Designing a minibinder against a DHHA1 domain-containing protein from Vibrio vulnificus

The target is a DHHA1 domain-containing protein from the bacterium Vibrio vulnificus, and the binder is a helical minibinder of 69 residues. Every structure here, and every effect on binding, is computed from models and has yet to be tested at the bench.

Target sequence: MEFCVFESVIAGYTVPTLNCNYMFASDAGNIMAEGVPFSATYQETGGYRKYSLRSVPNGGIDVSEIAAKFGGGGHKHAAGFKIALSELQWLDEPEGASYAL

Starting design: SPAEIEAALSHPEFRRFLAEAARVDPALGPAFRRLARKIIEQGGSAREAIDMRKAFEPLIQARLRNRMN

Predicted starting complex, target first:
Amino acid sequence: MEFCVFESVIAGYTVPTLNCNYMFASDAGNIMAEGVPFSATYQETGGYRKYSLRSVPNGGIDVSEIAAKFGGGGHKHAAGFKIALSELQWLDEPEGASYAL
Amino acid sequence: SPAEIEAALSHPEFRRFLAEAARVDPALGPAFRRLARKIIEQGGSAREAIDMRKAFEPLIQARLRNRMN
Repeated sequence: MEFCVFESVIAGYTVPTLNCNYMFASDAGNIMAEGVPFSATYQETGGYRKYSLRSVPNGGIDVSEIAAKFGGGGHKHAAGFKIALSELQWLDEPEGASYAL
Repeated sequence: SPAEIEAALSHPEFRRFLAEAARVDPALGPAFRRLARKIIEQGGSAREAIDMRKAFEPLIQARLRNRMN
């Protein structure tokens, strides 16, 4: 398995982002969230890109508010949402064509 | 396997990276150790767990640079 961290825009924030299996979402998300408003991990399965958002108590924002913008929810520092792959347009690359949400 | 986990966590390249990460935030050392362990528990080799650090190296270096400002 390989990890590739990049930046994407979610709800106007430029955040560290990682495509990974859901089992790594919490640890990788918490690592990436240090020093930024929040981080994102995602896994594409079942026709959806499923995002997991993480933020830290010191300086991080309420990610449940971010997730709610996309029909999801959760807790202040751990939340999620999903977007149908058909809404992200056809994908030309492994990470998908759109990382601005 | 316990042996693969120990090999990864004790490896000089990984320990050096953990020290750098800890300069950003002390919580990152334990966090990266947990991630390495999970990789091995899911069937990864010690080398794969150590090499995971390469994906995060640019982020860590950027964070260290920002702390100098």

In the model, the starting design lies against the target mainly through its helices 3 and 4. On helix 3, the binder's Leu28, Ala31 and Phe32 rest on the target's Ile31, while Leu35 and Ile39 cover the target's Phe3 and Phe24. Two basic residues, Arg34 and Lys38, form salt bridges with the target's Asp27. On helix 4, the binder's Phe56 reaches the target's Phe3, Val5, Ile31 and Met32, Leu59 touches Met32, and Arg63 hydrogen-bonds to the backbone of Glu34. The binder's Asp25, in a loop, sits close to that same Glu34 despite their like charges. This design is the first baseline. Each candidate below changes the current baseline and replaces it only if it is predicted to be better.

Q: What happens with two mutations on helix 3, leucine 28 to phenylalanine and isoleucine 39 to asparagine?

A: The candidate comes out level in the prediction, and the baseline stays. Phe28 keeps the leucine's contacts with the target's Ile31 and Glu34. Asn39 keeps Phe24 but loses Met1 and Phe3, perhaps because a polar side chain suits that greasy patch less well. The two mutations arrive together, so their separate effects are unknown.

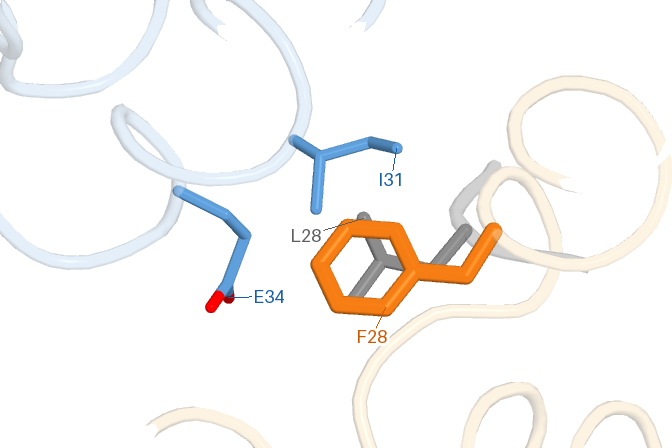
Leucine 28 to phenylalanine, old side chain gray and new one orange, beside the target's Ile31 and Glu34 in blue. Here and below, any dashes link polar atoms that lie close in one sampled model; the discussion ignores those that don't recur across predictions.

Q: What does glutamate 48 to aspartate do, near the start of helix 4?

A: No real change is predicted, so the baseline is kept. Glu48 only grazes the target's Met1, and the shorter Asp48 has no lasting contact at all. The negative charge is preserved, which may be why so little changes.

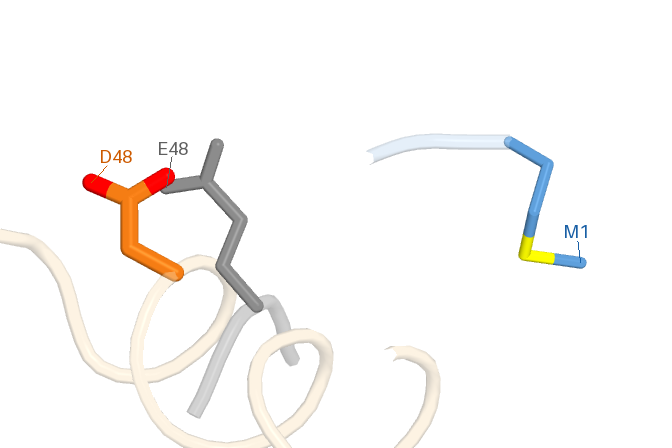
Glutamate 48 to aspartate, with the target's Met1.

Q: And glutamate 57 to lysine, on helix 4 but facing away from the target?

A: This mutation is predicted to strengthen binding, and the candidate becomes the new baseline. Neither side chain touches the target. Nearby contacts rearrange: the binder's Leu35 gains Met1 and Asp27, and Met52 gains Met1, while Asp25 loses Glu34 and Ala55 loses Phe3. Swapping a negative charge for a positive one may suit a target surface that carries Asp27 and Glu34, but the contacts do not prove it.

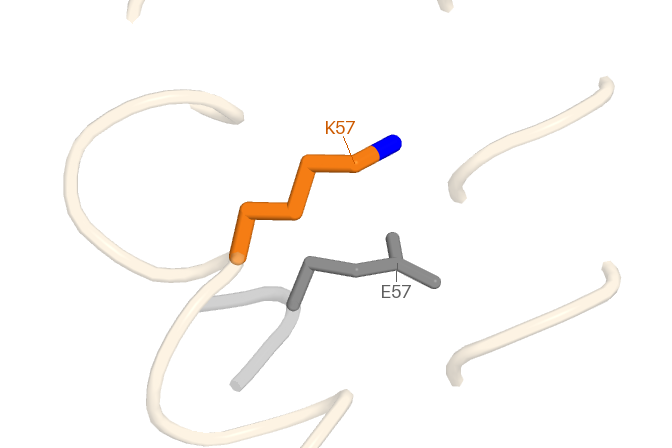
Glutamate 57 to lysine, with no target residue close enough to be drawn.

Q: Can an aromatic ring replace a charge in lysine 38 to phenylalanine, on helix 3?

A: The candidate comes out behind in the prediction and is set aside. Lys38 hydrogen-bonds to the backbone of the target's Met23, lies against Phe24 and pairs with Asp27. Phe38 touches Met23 and Phe24 but, being uncharged, cannot keep the salt bridge, a likely part of the loss.

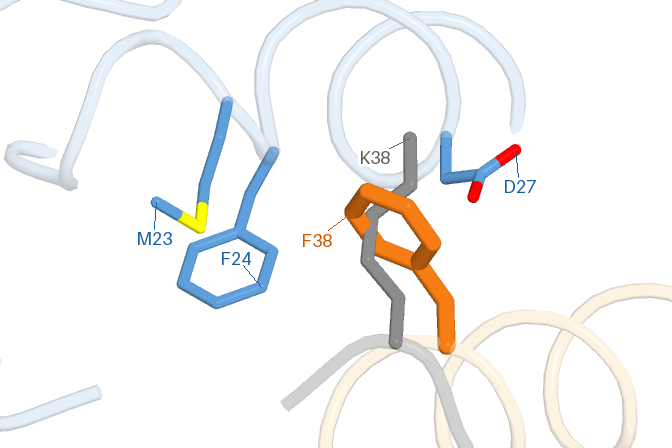
Lysine 38 to phenylalanine, with the target's Met23, Phe24 and Asp27.

Q: How does phenylalanine 56 to leucine fare, in the middle of helix 4?

A: It is predicted to destabilize the complex severely, and the baseline remains. Phe56 touches the target's Met1, Val5, Leu18, Ala28 and Ile31. With leucine, the model no longer finds a trustworthy placement for the binder. The smaller, non-aromatic side chain probably fills this broad apolar area less well.

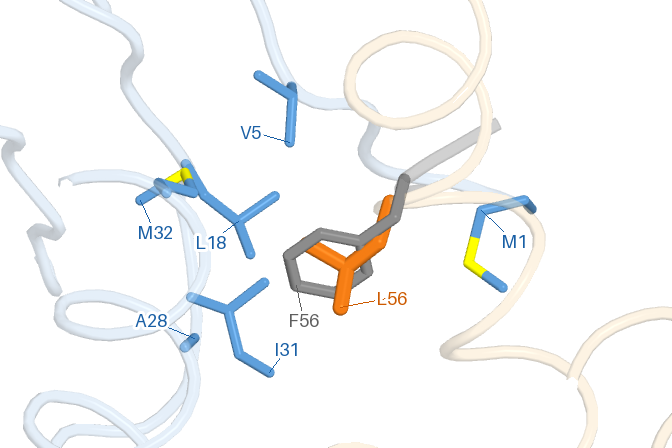
Phenylalanine 56 to leucine, with the target's Met1, Val5, Leu18, Ala28, Ile31 and Met32.

Q: What follows from two mutations on helix 4, alanine 55 to tyrosine and leucine 59 to serine?

A: A large predicted loss, so the baseline is unchanged. Ala55 rests on the target's Met1 and shares a backbone-to-backbone hydrogen bond with Val5, while Leu59 covers Val5 and Met32. No dependable pose emerges for the pair. Tyrosine may be too bulky and serine too small and polar, but the blame cannot be divided.

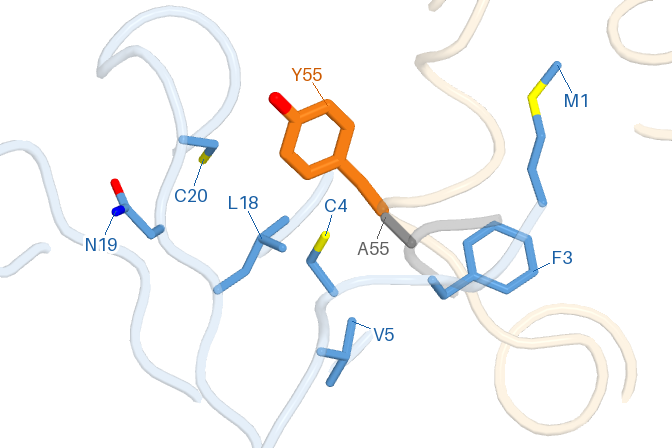
Alanine 55 to tyrosine, with the target's Met1, Phe3, Cys4, Val5, Leu18, Asn19 and Cys20.

Q: Does length matter in aspartate 25 to glutamate, in the loop before helix 3?

A: The mutation is computed to be favorable, and the candidate becomes the baseline. Both side chains place a negative charge near the target's Glu34, which should not help by itself. The longer Glu25, however, also makes packing contact with Glu34, and the binder's Leu28 now touches it too. That added reach may outweigh the like charges.

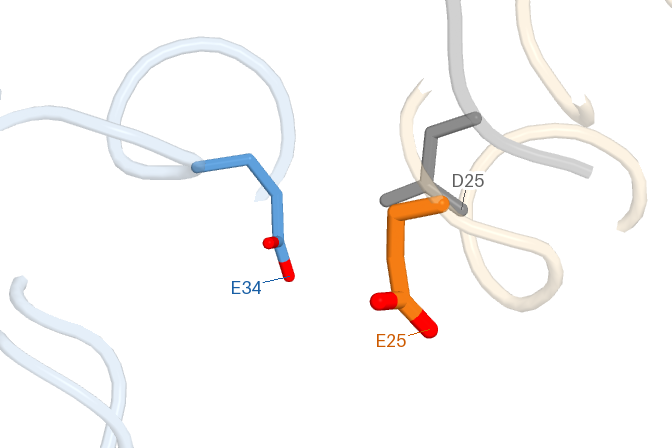
Aspartate 25 to glutamate, with the target's Glu34.

Q: What if helix 4 takes two large aromatics, methionine 52 to tryptophan and arginine 63 to tryptophan?

A: The candidate comes out far behind in the prediction and is dropped. Met52 touches the target's Phe3, and the side chain of Arg63 hydrogen-bonds to the backbone of Glu34. The model gives no reliable pose for the double mutant. Added bulk is a plausible cause, though either tryptophan could be responsible.

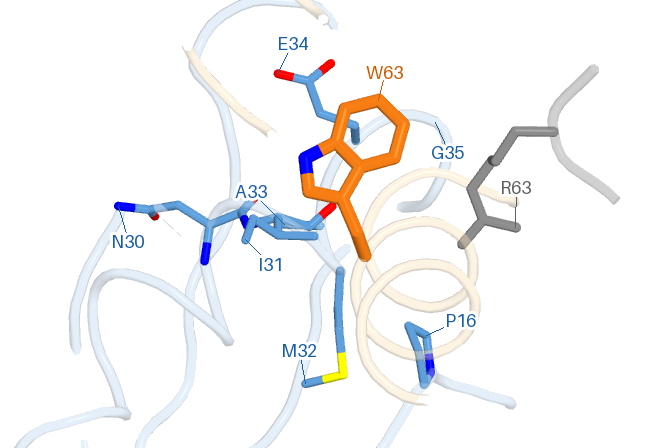
Arginine 63 to tryptophan, laid onto the earlier design's pose, with the target's Pro16, Asn30, Ile31, Met32, Ala33, Glu34 and Gly35.

Q: Is one positive charge as good as another in lysine 38 to arginine?

A: Binding is predicted to weaken, so the lysine stays in the baseline. Arg38 keeps every contact of Lys38: the backbone of the target's Met23, the side chain of Phe24 and the salt bridge with Asp27. Neighboring residues even gain contacts. The contacts therefore do not explain the loss.

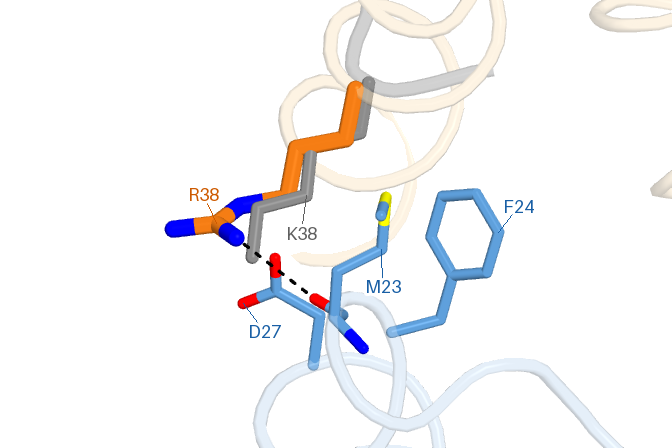
Lysine 38 to arginine, with the target's Met23, Phe24 and Asp27.

Q: How does isoleucine 39 to tyrosine behave, toward the end of helix 3?

A: It is computed to be strongly unfavorable, and the baseline holds. Ile39 touches the target's Met1, Phe3 and Phe24, whereas Tyr39 keeps only Phe24. The earlier asparagine also lost Met1 and Phe3, yet its double mutant came out level, so those contacts alone are a poor explanation. The greater bulk of tyrosine may matter more.

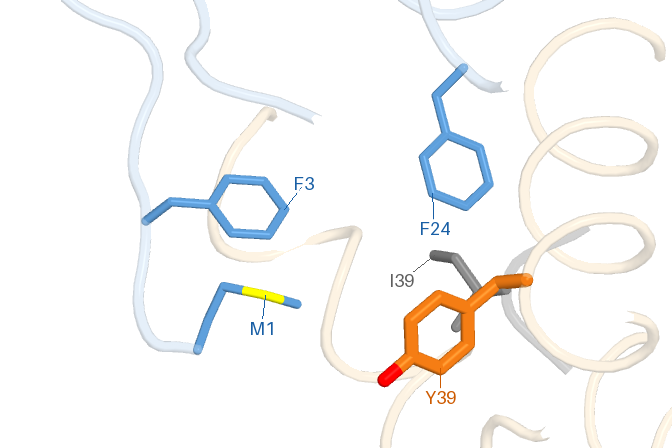
Isoleucine 39 to tyrosine, with the target's Met1, Phe3 and Phe24.

Q: Is there room for more in alanine 31 to valine, on helix 3?

A: The candidate is predicted to weaken binding greatly and is not adopted. Ala31 rests on the target's Ile31, and Val31 adds contact with Asp27. Elsewhere, the binder's Leu35 loses Phe3 and Glu48 loses a hydrogen bond to the backbone of Met1. The larger side chain may crowd the helix against the target.

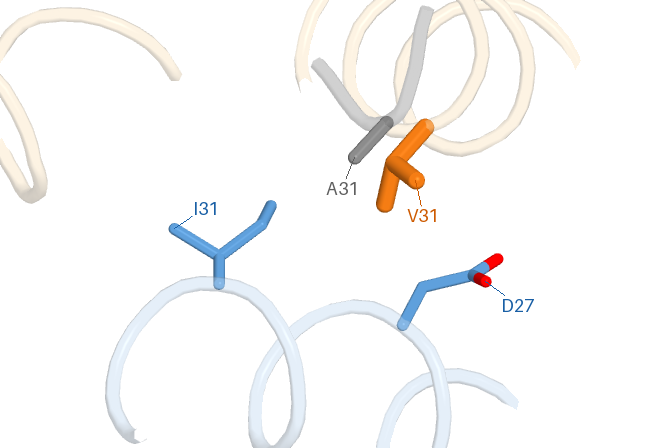
Alanine 31 to valine, with the target's Asp27 and Ile31.

Q: What does arginine 34 to methionine change on helix 3?

A: There is a predicted loss, and the baseline stands. Arg34 forms a salt bridge with the target's Asp27. Met34, which has no charge, makes only marginal contact there. The missing charge pair is the likeliest reason, although the binder's Glu25 and Leu28 also lose their contact with Glu34.

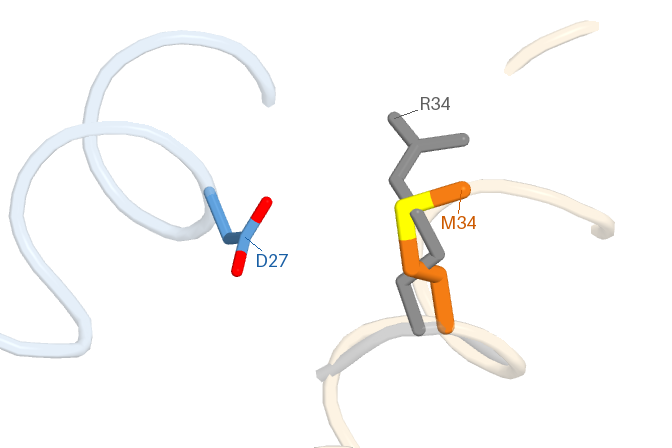
Arginine 34 to methionine, with the target's Asp27.

Q: What do phenylalanine 32 to glutamate and glutamine 42 to alanine do together on helix 3?

A: They are predicted to destabilize the complex heavily, and the baseline is retained. Phe32 covers the target's Ile31, and Gln42 touches Met23. The double mutant has no pose the model can stand behind. A charged side chain is a poor partner for an isoleucine, but the pair does not show which mutation does the damage.

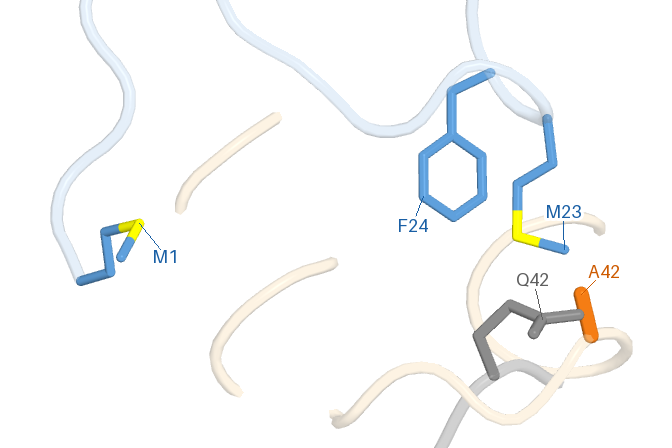
Glutamine 42 to alanine, with the target's Met1, Met23 and Phe24.

Q: What comes of alanine 27 to lysine with leucine 35 to isoleucine, both on helix 3?

A: The pair comes out ahead in the prediction and forms the new baseline. Residue 27 has no lasting target contact before or after. Leu35 touches the target's Phe3 and Phe24, and Ile35 adds Asp27 and Ala28. The differently branched side chain may fit better here, but the lysine could also contribute, so the credit is shared.

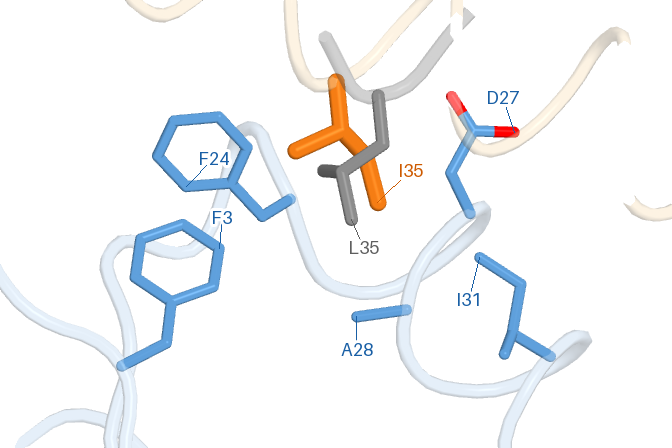
Leucine 35 to isoleucine, with the target's Phe3, Phe24, Asp27, Ala28 and Ile31.

Q: Do extra contacts pay in leucine 59 to tyrosine, on helix 4?

A: The mutation is computed to be very unfavorable, so the leucine is kept. Leu59 touches only the target's Met32. Tyr59 reaches Val5, Pro16, Ile31 and Met32, with hydrogen bonds to the backbone of Ile31, Met32 and Glu34. Meanwhile, the binder's Ile35 loses Phe3 and Ile39 loses Met1. Its own contacts would suggest a gain, so the cause may be the bulky ring disturbing its neighbors.

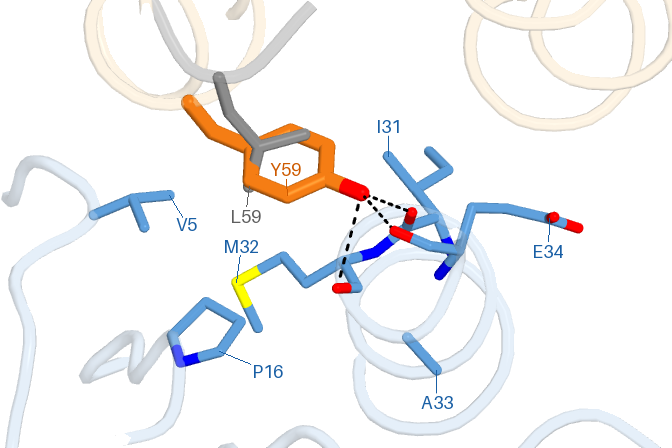
Leucine 59 to tyrosine, with the target's Val5, Pro16, Ile31, Met32, Ala33 and Glu34.

Q: What about a subtler change, leucine 59 to isoleucine?

A: A large loss is predicted here too, and the baseline is unchanged. Ile59 touches the target's Leu18, Ala28 and Met32, but the whole binder shifts on the surface. The binder's Ala31 loses Asp27 and Ile31, and Glu25 loses Glu34. Since the two side chains are equally greasy and similar in size, shape is the probable difference.

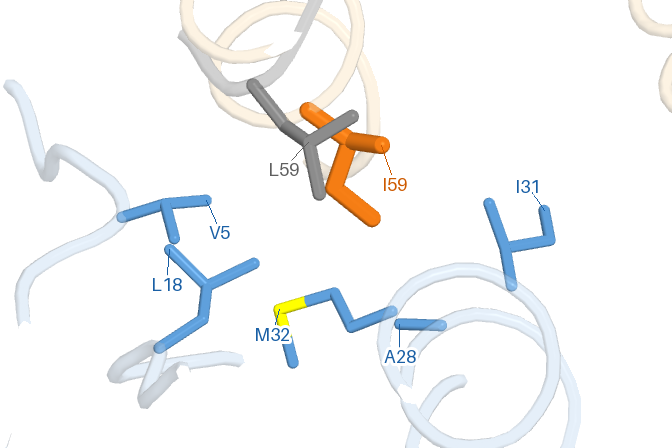
Leucine 59 to isoleucine, the old binder laid onto the new pose, with the target's Val5, Leu18, Ala28, Ile31 and Met32.

Q: Can a smaller, more polar ring serve in phenylalanine 32 to histidine?

A: The candidate falls far behind in the prediction and is rejected. Phe32 lies on the target's Ile31, and with His32 the model offers no convincing pose. Histidine is aromatic but more polar, which probably suits an isoleucine less well.

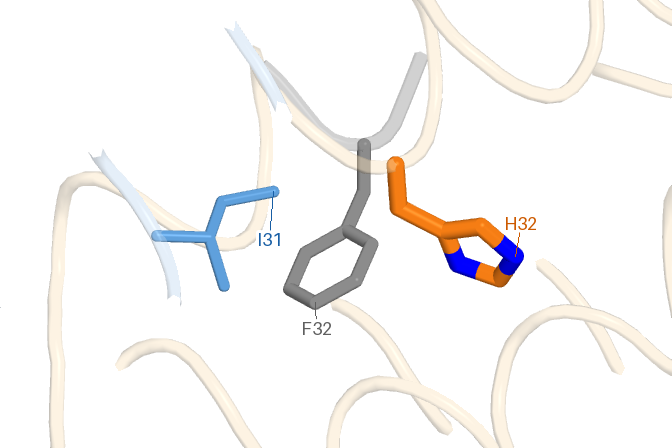
Phenylalanine 32 to histidine, laid onto the earlier design's pose, with the target's Ile31.

Q: What happens when a charge gives way to a greasy side chain in glutamate 48 to valine?

A: It is predicted to weaken binding markedly, and the glutamate stays. Glu48 hardly meets the target's Met1, and Val48 has no lasting contact. Aspartate also lost that touch without penalty, so the missing negative charge is a better suspect than the missing contact. The binder's Ile35 and Ile39 lose Phe3 and Met1 as well.

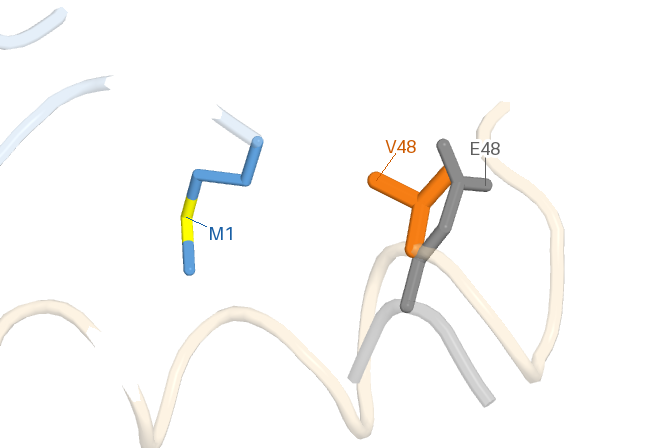
Glutamate 48 to valine, with the target's Met1.

Q: What do isoleucine 35 to leucine and leucine 59 to lysine do in combination?

A: The pair is predicted to destabilize the complex strongly, and the baseline is kept. Leu35 trades the target's Ala28 for Ile31. Lys59 gives up the leucine's packing on Met32 for hydrogen bonds to the backbone of Met32 and Glu34. A charged side chain may be a poor substitute in a greasy spot, but the two effects cannot be separated.

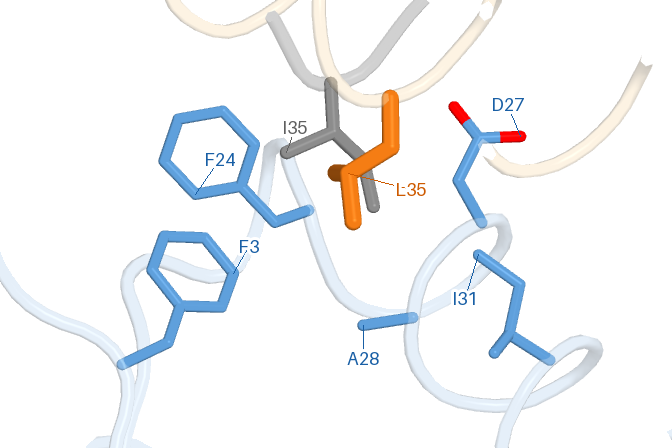
Isoleucine 35 to leucine, with the target's Phe3, Phe24, Asp27, Ala28 and Ile31.

The best design is therefore the baseline carrying glutamate 25, lysine 27, isoleucine 35 and lysine 57. It is predicted to bind far more strongly than the starting design.

Best design: SPAEIEAALSHPEFRRFLAEAARVEPKLGPAFRRIARKIIEQGGSAREAIDMRKAFKPLIQARLRNRMN

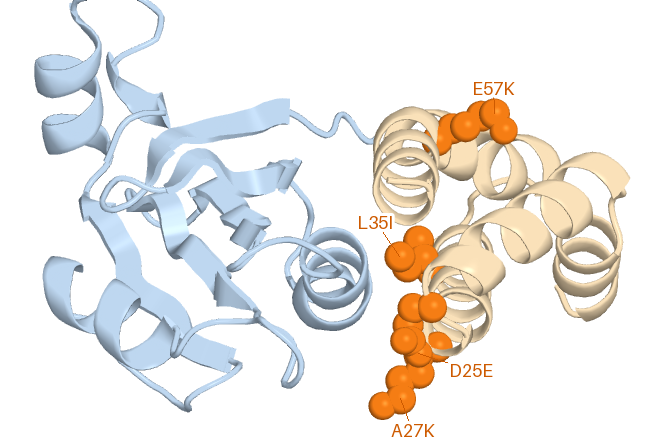
The whole complex, target pale blue and binder pale orange, with the side chains that differ from the start as orange spheres.

What, then, does this target want from a binder? The predictions favor a greasy core framed by well-placed charges. Phe56 and Phe32 should stay phenylalanine: leucine at 56 and histidine at 32 each fail badly alone. Leu59 is just as demanding, since isoleucine and tyrosine both fall far behind, and serine and lysine fail in pairs. Position 31 favors small alanine over valine. Position 39 favors isoleucine over tyrosine, though asparagine came out level alongside a change at 28.

Around that core, the target's Asp27 favors a positive charge at 34 and specifically lysine at 38, where even arginine is predicted to be worse. Position 48 seems to want an acid, either glutamate or aspartate. At 25, glutamate is preferred to aspartate even beside the target's Glu34. Lysine at 57 helps without touching the target, so residues outside the contact area deserve attention.

Some lessons are provisional. Isoleucine at 35 gained only alongside lysine 27, and its reversal was tried only with a change at 59. Positions 42, 52, 55 and 63 were altered only in losing pairs, so keeping their original residues is a cautious choice, not a proven need. Above all, the predictions warn against bulky swaps in the core and against counting contacts: tyrosine 59 gained many and still fell far behind.